Design review of a nanobody against a TIGR02450 family Trp-rich protein

The target was a Trp-rich protein of the TIGR02450 family from Betaproteobacteria, or possibly one domain of it. Its site consisted mainly of strands rich in hydrophobic side chains, bordered by loops and by acidic residues.

Target sequence: MNPLNPKKLLLTKWTAVTPVAKQKHFLVSRVVQPDLPTDPIELVELEAVFSKATQIMPWRDLQDEGVWKQGWV

Starting binder, a 120-residue nanobody: QLQLVESGGGLVQAGGSLRLSCTASGFSQYMGWFRQGPGKEREFVASISVRSGDTYYADSVKGRFTISRDNAKNTLYLQMNSLKSEDTAVYYCAAGPFLYTKDAEEWEYWGKGTRVTVSS

Modelled complex:
Amino acid sequence: MNPLNPKKLLLTKWTAVTPVAKQKHFLVSRVVQPDLPTDPIELVELEAVFSKATQIMPWRDLQDEGVWKQGWV
Amino acid sequence: QLQLVESGGGLVQAGGSLRLSCTASGFSQYMGWFRQGPGKEREFVASISVRSGDTYYADSVKGRFTISRDNAKNTLYLQMNSLKSEDTAVYYCAAGPFLYTKDAEEWEYWGKGTRVTVSS
Repeated sequence: MNPLNPKKLLLTKWTAVTPVAKQKHFLVSRVVQPDLPTDPIELVELEAVFSKATQIMPWRDLQDEGVWKQGWV
Repeated sequence: QLQLVESGGGLVQAGGSLRLSCTASGFSQYMGWFRQGPGKEREFVASISVRSGDTYYADSVKGRFTISRDNAKNTLYLQMNSLKSEDTAVYYCAAGPFLYTKDAEEWEYWGKGTRVTVSS
């Protein structure tokens, strides 16, 4: 499991171990702010590097080393 | 191959409530609901991460709709409260690789839909 701090995820680089929607390399393009500032950060926006398509997922799902690797590899 | 079967659609008066169900034949990390109203494109409604339980809602339904899942039954639910005529649509269960993407074509698996009609 990847140890992560959601406040430091912006612009980090990620590789899907198995390509997702034919994309392998992703960038965290935004940390989604919660509705209340006291609520914990739950979600990030990823951008696929080549298609520029954006998608939302829980930042904790990036901790699964079977699905995601840090960096573009 | 993942199979998704929706149920619970029907006719309801504005202000009323309905609960939709979707039974899945297998596992998907992200499941959700889309809808398609008359003469409109299919639009995202709500989704849930099976692993984390995190949810995501379209602005138009936030506060009125609640997505949930029963892991033992492999069943996805959509509780729809305070229904409006604009909620009239065929509702589709879907499964895909992310919690949210606005392009419906990136969702890999779809049910056949269940019809919801909200009368005024």

All structures and binding outcomes described here were computed, and none was measured. Numbering is sequential along each chain and follows no antibody scheme. Each candidate carried binder mutations and was compared with the parent sequence, the best design at that point.

In the starting model, binder Leu99 and Tyr100 made backbone hydrogen bonds with target Ile56, while binder Phe98 lay against target Val20, Phe26, Gln55, Met57 and Trp68. Binder Gln29 and Tyr30 hydrogen-bonded to target Asp61, and binder Arg51 formed a salt bridge with target Asp64.

With Thr55→Val + Tyr100→Pro on the binder, predicted binding went down against the parent sequence. Thr55 had only grazed target Leu43, whereas Tyr100 had met target Ile56 through both packing and backbone pairing. The candidate could not be placed reliably. Proline lacks an amide hydrogen and restricts the backbone, so it may have disturbed that pairing.

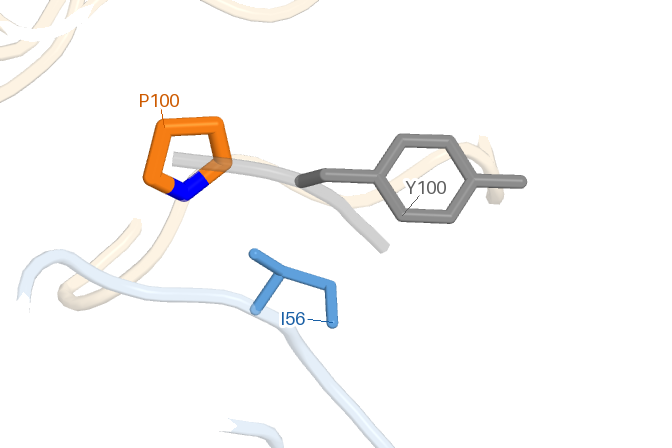
Tyr100→Pro overlaid on the parent pose near target Ile56, with the old side chain gray, the new one orange and the target blue. Only one of the repeated predictions is pictured each time, with dashes for its possible hydrogen bonds; some don't hold up in repeat predictions, and the text doesn't count them.

The modelled interface after Phe98→Tyr was plausibly less stable, and no dependable pose emerged. Phe98 had occupied the largely nonpolar patch around target Phe26, Met57 and Trp68. Tyrosine adds only a hydroxyl, which suggests that the patch lacked either the room or a hydrogen-bond partner for it.

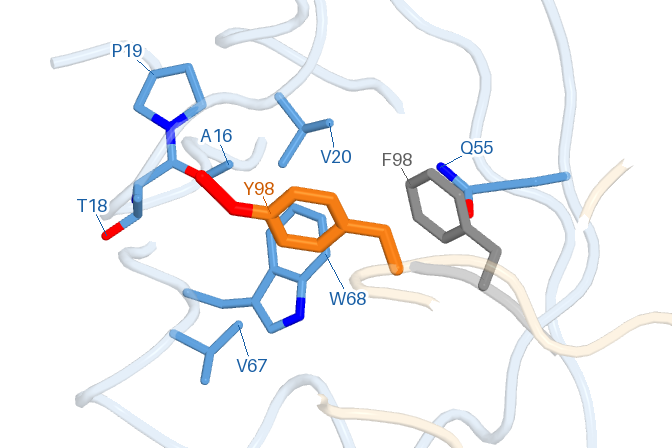
Phe98→Tyr with target residues including Val20, Gln55, Val67 and Trp68.

The predicted effect of Asp54→Ser + Leu99→Met on binding was negative. Serine removed a negative charge near target Glu42, while methionine replaced a leucine seated against target Leu43 and Pro58. The new contacts were uncertain, but a more flexible, unbranched side chain may have fitted that surface less well.

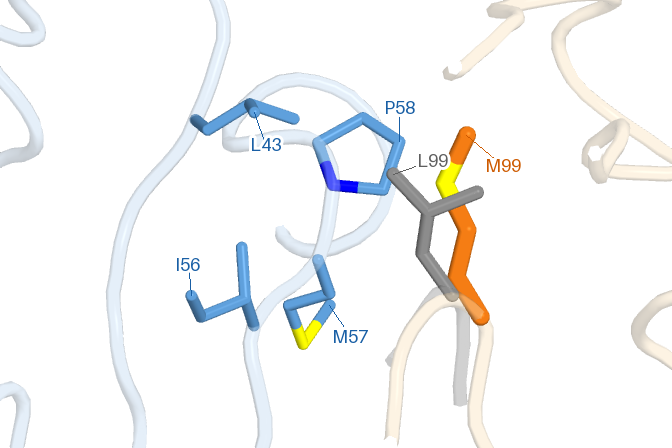
Leu99→Met with target Leu43, Ile56, Met57 and Pro58.

Ser52→Tyr + Leu99→Met lowered computed binding and left the binder's position unresolved. Ser52 had sat at the fringe of target Pro58 and Asp61, where a ring might cause crowding. The recurrence of Met99 cast suspicion on it, although it was never tested alone.

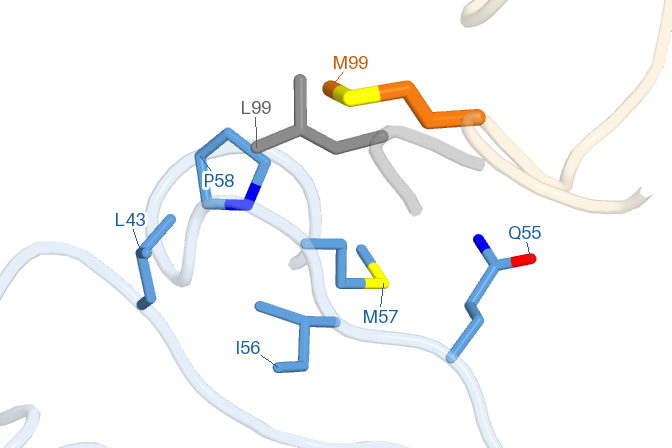
Leu99→Met with target Leu43, Gln55, Ile56, Met57 and Pro58.

After Thr55→Trp, the modelled interface was plausibly as stable as before, and the parent sequence was kept. Threonine had brushed target Leu43, and tryptophan found no lasting partner, so its bulk apparently added nothing. The hydrogen bond from binder Gln29 to target Asp61 also disappeared.

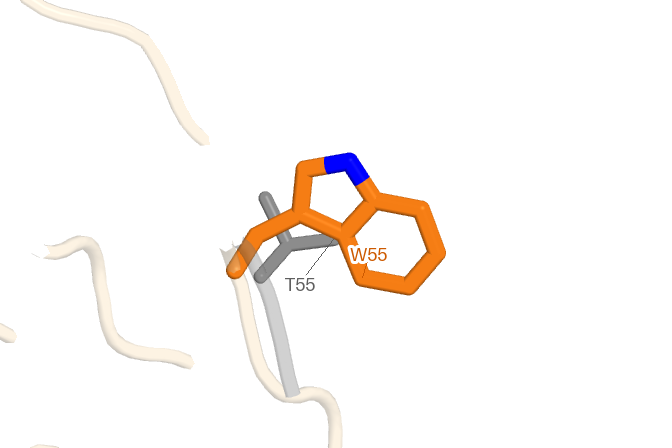
Thr55→Trp, with no target residue near enough to draw.

The expected effect of Tyr30→Phe + Asp54→Leu on binding was negative, with no trustworthy arrangement of the complex. Both original residues had rested on target Pro58. Leucine removed the like charge beside target Glu42, but phenylalanine lacked the hydroxyl that probably bonded to target Asp61. Either mutation could have been responsible.

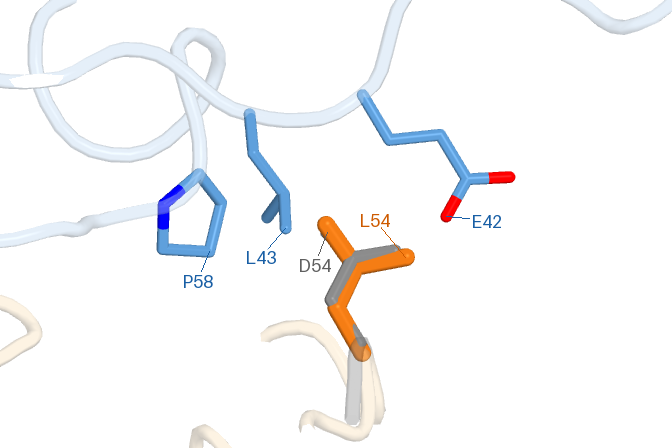
Asp54→Leu overlaid on the parent pose, with target Glu42, Leu43 and Pro58.

Asp54→Ser + Pro97→Ile left predicted binding flat and was not carried forward. Ser54 retained the contact with target Pro58, and Ile97 the one with target Val20. Elsewhere, binder Lys62 gained a salt bridge to target Asp35, while binder Gln29 lost its hydrogen bond to target Asp61. These changes may have offset one another.

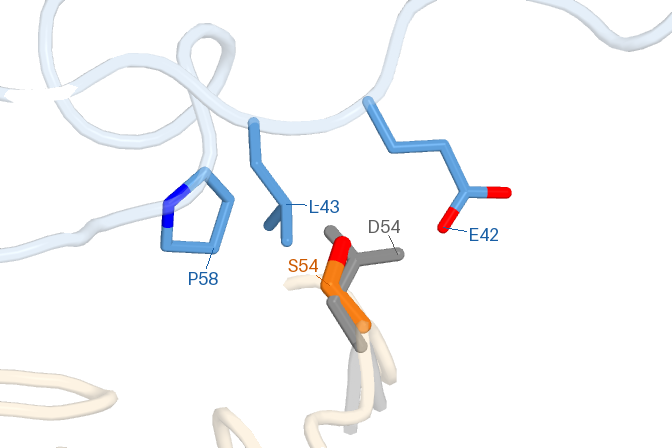
Asp54→Ser with target Glu42, Leu43 and Pro58.

The interface after Glu106→Trp was predicted to be far more stable, and this candidate became the parent sequence. Glutamate had scarcely reached target Ala21, Ala53 and Gln55. Tryptophan lay against all three, as well as target Val20, Gln23 and Phe26. Its broad indole ring probably buried nonpolar surface that suited a carboxylate poorly, extending the patch already covered by binder Phe98.

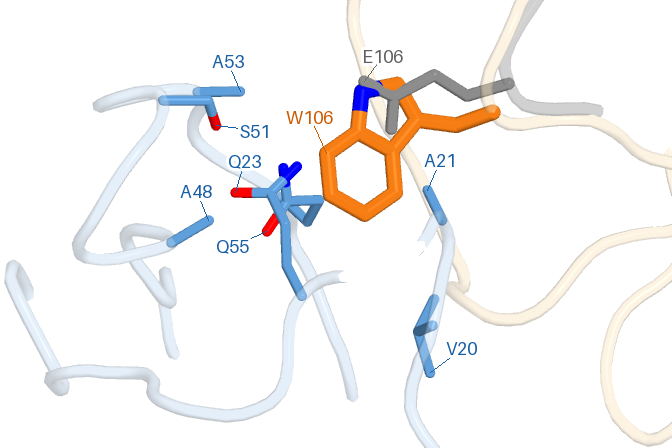
Glu106→Trp with target residues including Val20, Ala21, Gln23, Ala53 and Gln55.

Against this new parent, the computed effect of Asp54→Ser + Trp107→Tyr was strongly negative, and the pose became uncertain. Asp54 had adjoined target Glu42 and Pro58, but Trp107 had made no consistent target contact, so the contacts did not explain the loss. Trp107 may have supported the binder's own loop.

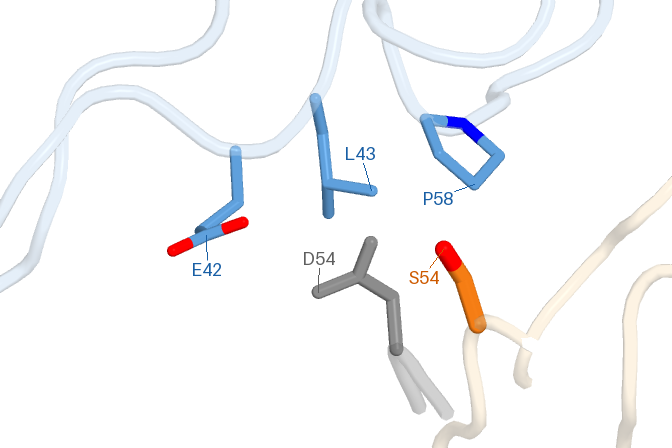
Asp54→Ser beside target Glu42, Leu43 and Pro58.

With Ser49→Arg + Asp54→His, predicted binding fell sharply and no reliable complex formed in the model. Ser49 had lain just within reach of target Pro58 and Asp61, and Asp54 had touched the same proline. Arginine might seem suited to this acidic area, but the larger side chains may not have fitted.

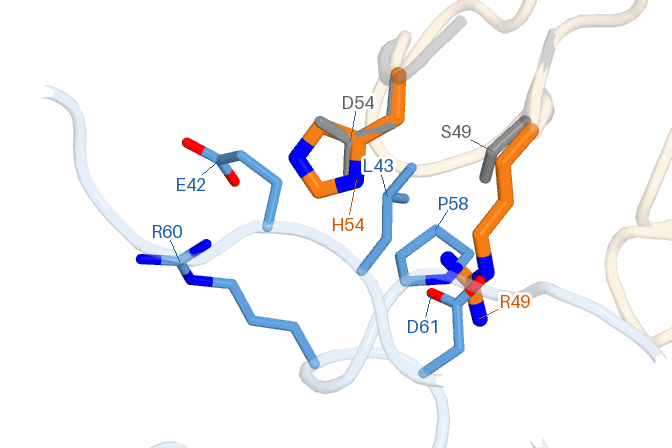
Ser49→Arg + Asp54→His overlaid on the parent pose, with target Glu42, Leu43, Pro58, Arg60 and Asp61.

The modelled interface after Tyr56→Asn + Phe98→Met was plausibly much less stable, and its geometry was undetermined. The binder gave up one aromatic ring against target Leu43 and Ile56, and another against the patch around target Phe26 and Trp68. Lost packing was the likely cause, though the cost could not be divided between them.

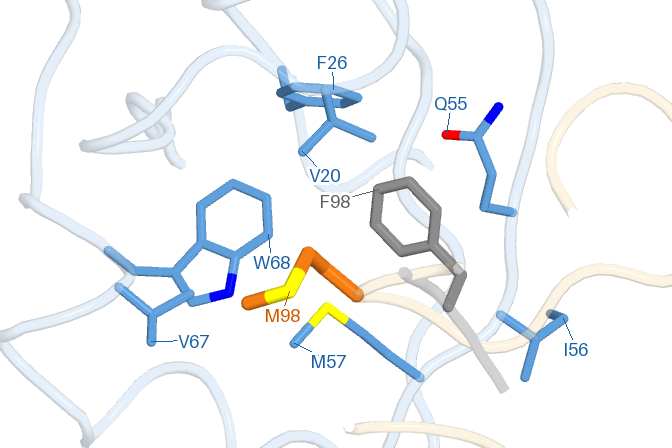
Phe98→Met overlaid on the parent pose, with target residues including Val20, Phe26, Met57 and Trp68.

Pro97→Val + Tyr100→His had a strongly negative predicted effect, leaving no credible placement. Pro97 had contacted target Val20, and Tyr100 target Ile56. Valine may have loosened the loop, while the smaller, more polar histidine may have covered the isoleucine less well.

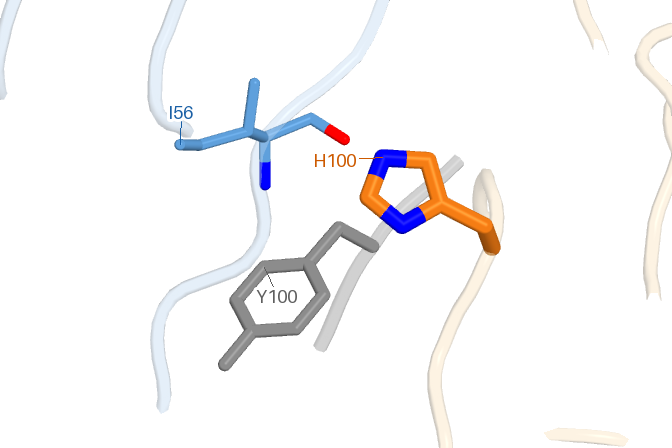
Tyr100→His with target Ile56.

Arg51→Tyr + Trp106→Phe sent computed binding far below that of the parent sequence, with no settled pose. In that parent, Arg51 only skimmed target Asp64, whereas Trp106 spread from target Val20 to Gln55. A smaller ring may have failed to span that surface, although losing the positive charge could also have mattered.

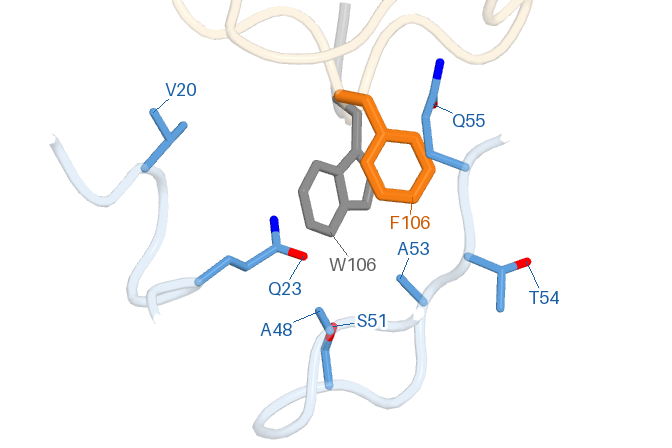
Trp106→Phe with target residues including Val20, Gln23, Ala53 and Gln55.

After Tyr56→Asn alone, the interface was predicted to be much less stable and could not be modelled with confidence. This mutation was therefore enough for a large loss even with binder Phe98 intact. A short polar amide presumably could not replace the ring's cover of target Leu43 and Ile56.

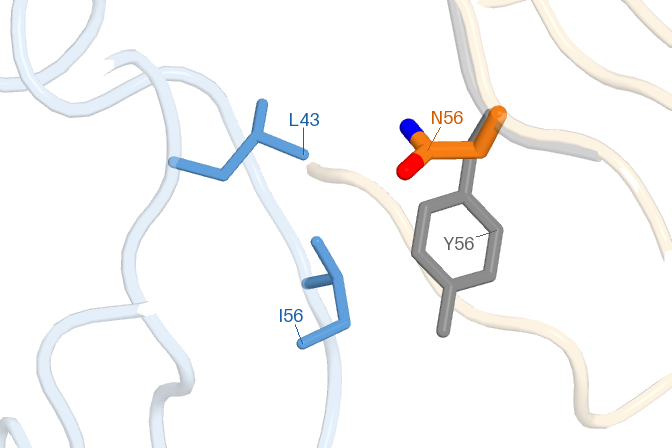
Tyr56→Asn overlaid on the parent pose, with target Leu43 and Ile56.

The predicted effect of Gln29→Arg + Asp54→Ser on binding was positive, and both mutations joined Trp106 in the parent sequence. Binder position 29 exchanged a hydrogen bond to target Asp61 for packing against target Val67, and binder Arg51 settled against target Asp64. Ser54 kept the contact with target Pro58 without placing a like charge near target Glu42. A more positive binder plausibly suited this acidic area. Neither mutation was isolated, however, and Ser54 had also appeared in neutral and poorer candidates.

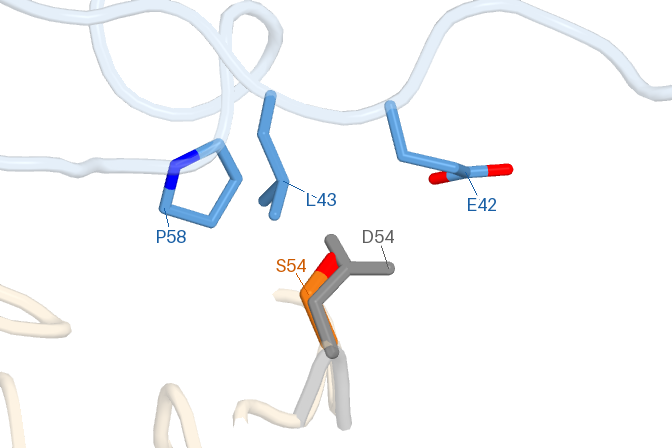
Asp54→Ser near target Glu42, Leu43 and Pro58.

With Tyr30→Ile + Phe98→Tyr, expected binding dropped steeply from the updated parent, and the binder's placement was doubtful. Isoleucine could not reproduce the tyrosine's hydrogen bond to target Asp61, and may have covered target Pro58 poorly. Tyr98 again brought a hydroxyl to the nonpolar patch, a change already unfavorable alone.

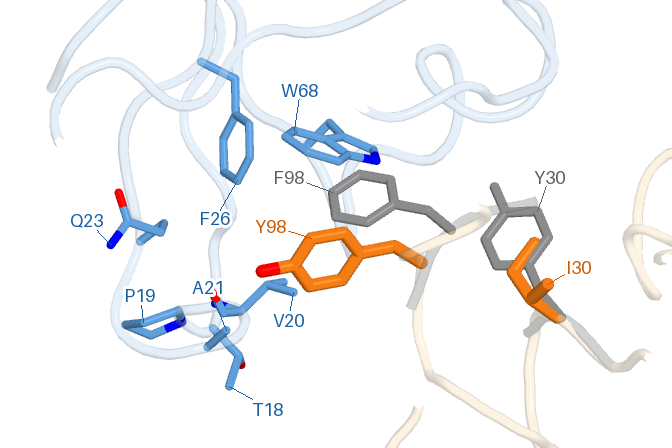
Tyr30→Ile + Phe98→Tyr overlaid on the parent pose, with target residues including Val20, Phe26 and Trp68.

The modelled interface after Ser52→Leu + Tyr56→Pro was plausibly far less stable, with no convincing pose. Leucine added bulk where serine had lightly met target Pro58 and Asp61. Proline removed the ring lying over target Leu43 and Ile56, and may also have distorted the binder's backbone.

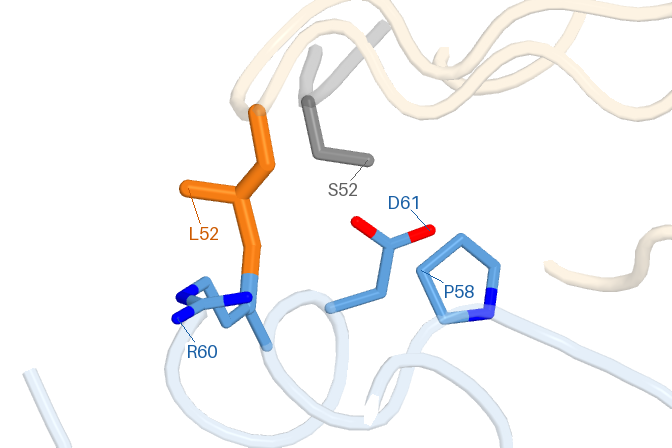
Ser52→Leu with target Pro58, Arg60 and Asp61.

The computed effect of Phe98→Pro on binding was strongly negative, and no new contacts could be assigned. Proline was probably too small to fill the space among target Val20, Phe26, Met57 and Trp68. It may also have strained the adjacent backbone pairing with target Ile56.

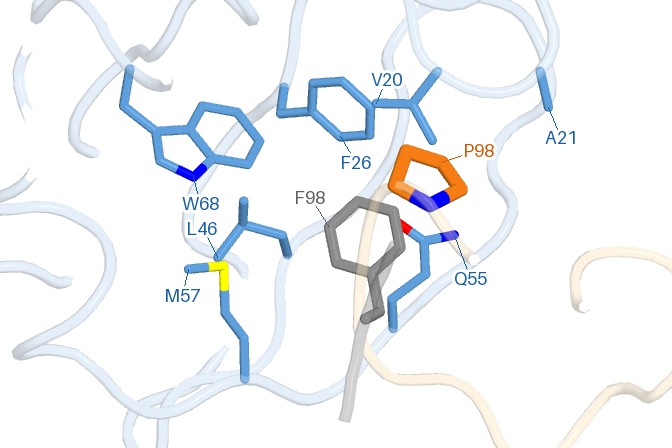
Phe98→Pro overlaid on the parent pose, with target residues including Val20, Phe26, Met57 and Trp68.

The best design overall carried Gln29→Arg + Asp54→Ser + Glu106→Trp. Its predicted binding was far better than that of the starting nanobody, and its interface was modelled with moderate confidence.

Final sequence: QLQLVESGGGLVQAGGSLRLSCTASGFSRYMGWFRQGPGKEREFVASISVRSGSTYYADSVKGRFTISRDNAKNTLYLQMNSLKSEDTAVYYCAAGPFLYTKDAEWWEYWGKGTRVTVSS

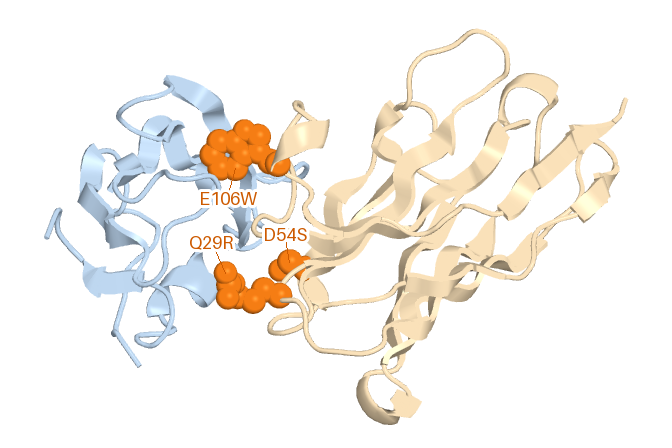
The whole final complex, with the target pale blue, the binder pale orange and the side chains that differ from the start as orange spheres.

The predictions favored broad aromatic cover of the target's nonpolar surface. That meant tryptophan at binder position 106 over target Val20, Ala21 and Ala53, phenylalanine at binder position 98 against target Phe26, Met57 and Trp68, and tyrosine at binder position 56 over target Leu43 and Ile56. Single mutations supported each choice. Evidence from paired mutations also favored keeping binder Leu99 and Tyr100, whose backbones bonded to target Ile56, along with binder Trp107.

On the acidic side, the favored design used binder Tyr30 and Ser49 to hydrogen-bond with target Asp61, and binder Arg51 to pair with target Asp64. It combined binder Arg29 against target Val67 with a small, neutral Ser54 in place of the acid near target Glu42. The predictions argued against a hydroxyl or a lost aromatic ring at binder position 98, a short polar residue at 56, and proline at 56, 98 or 100. More tentatively, they disfavored methionine at binder position 99 and bulky replacements for the serines at 49 and 52.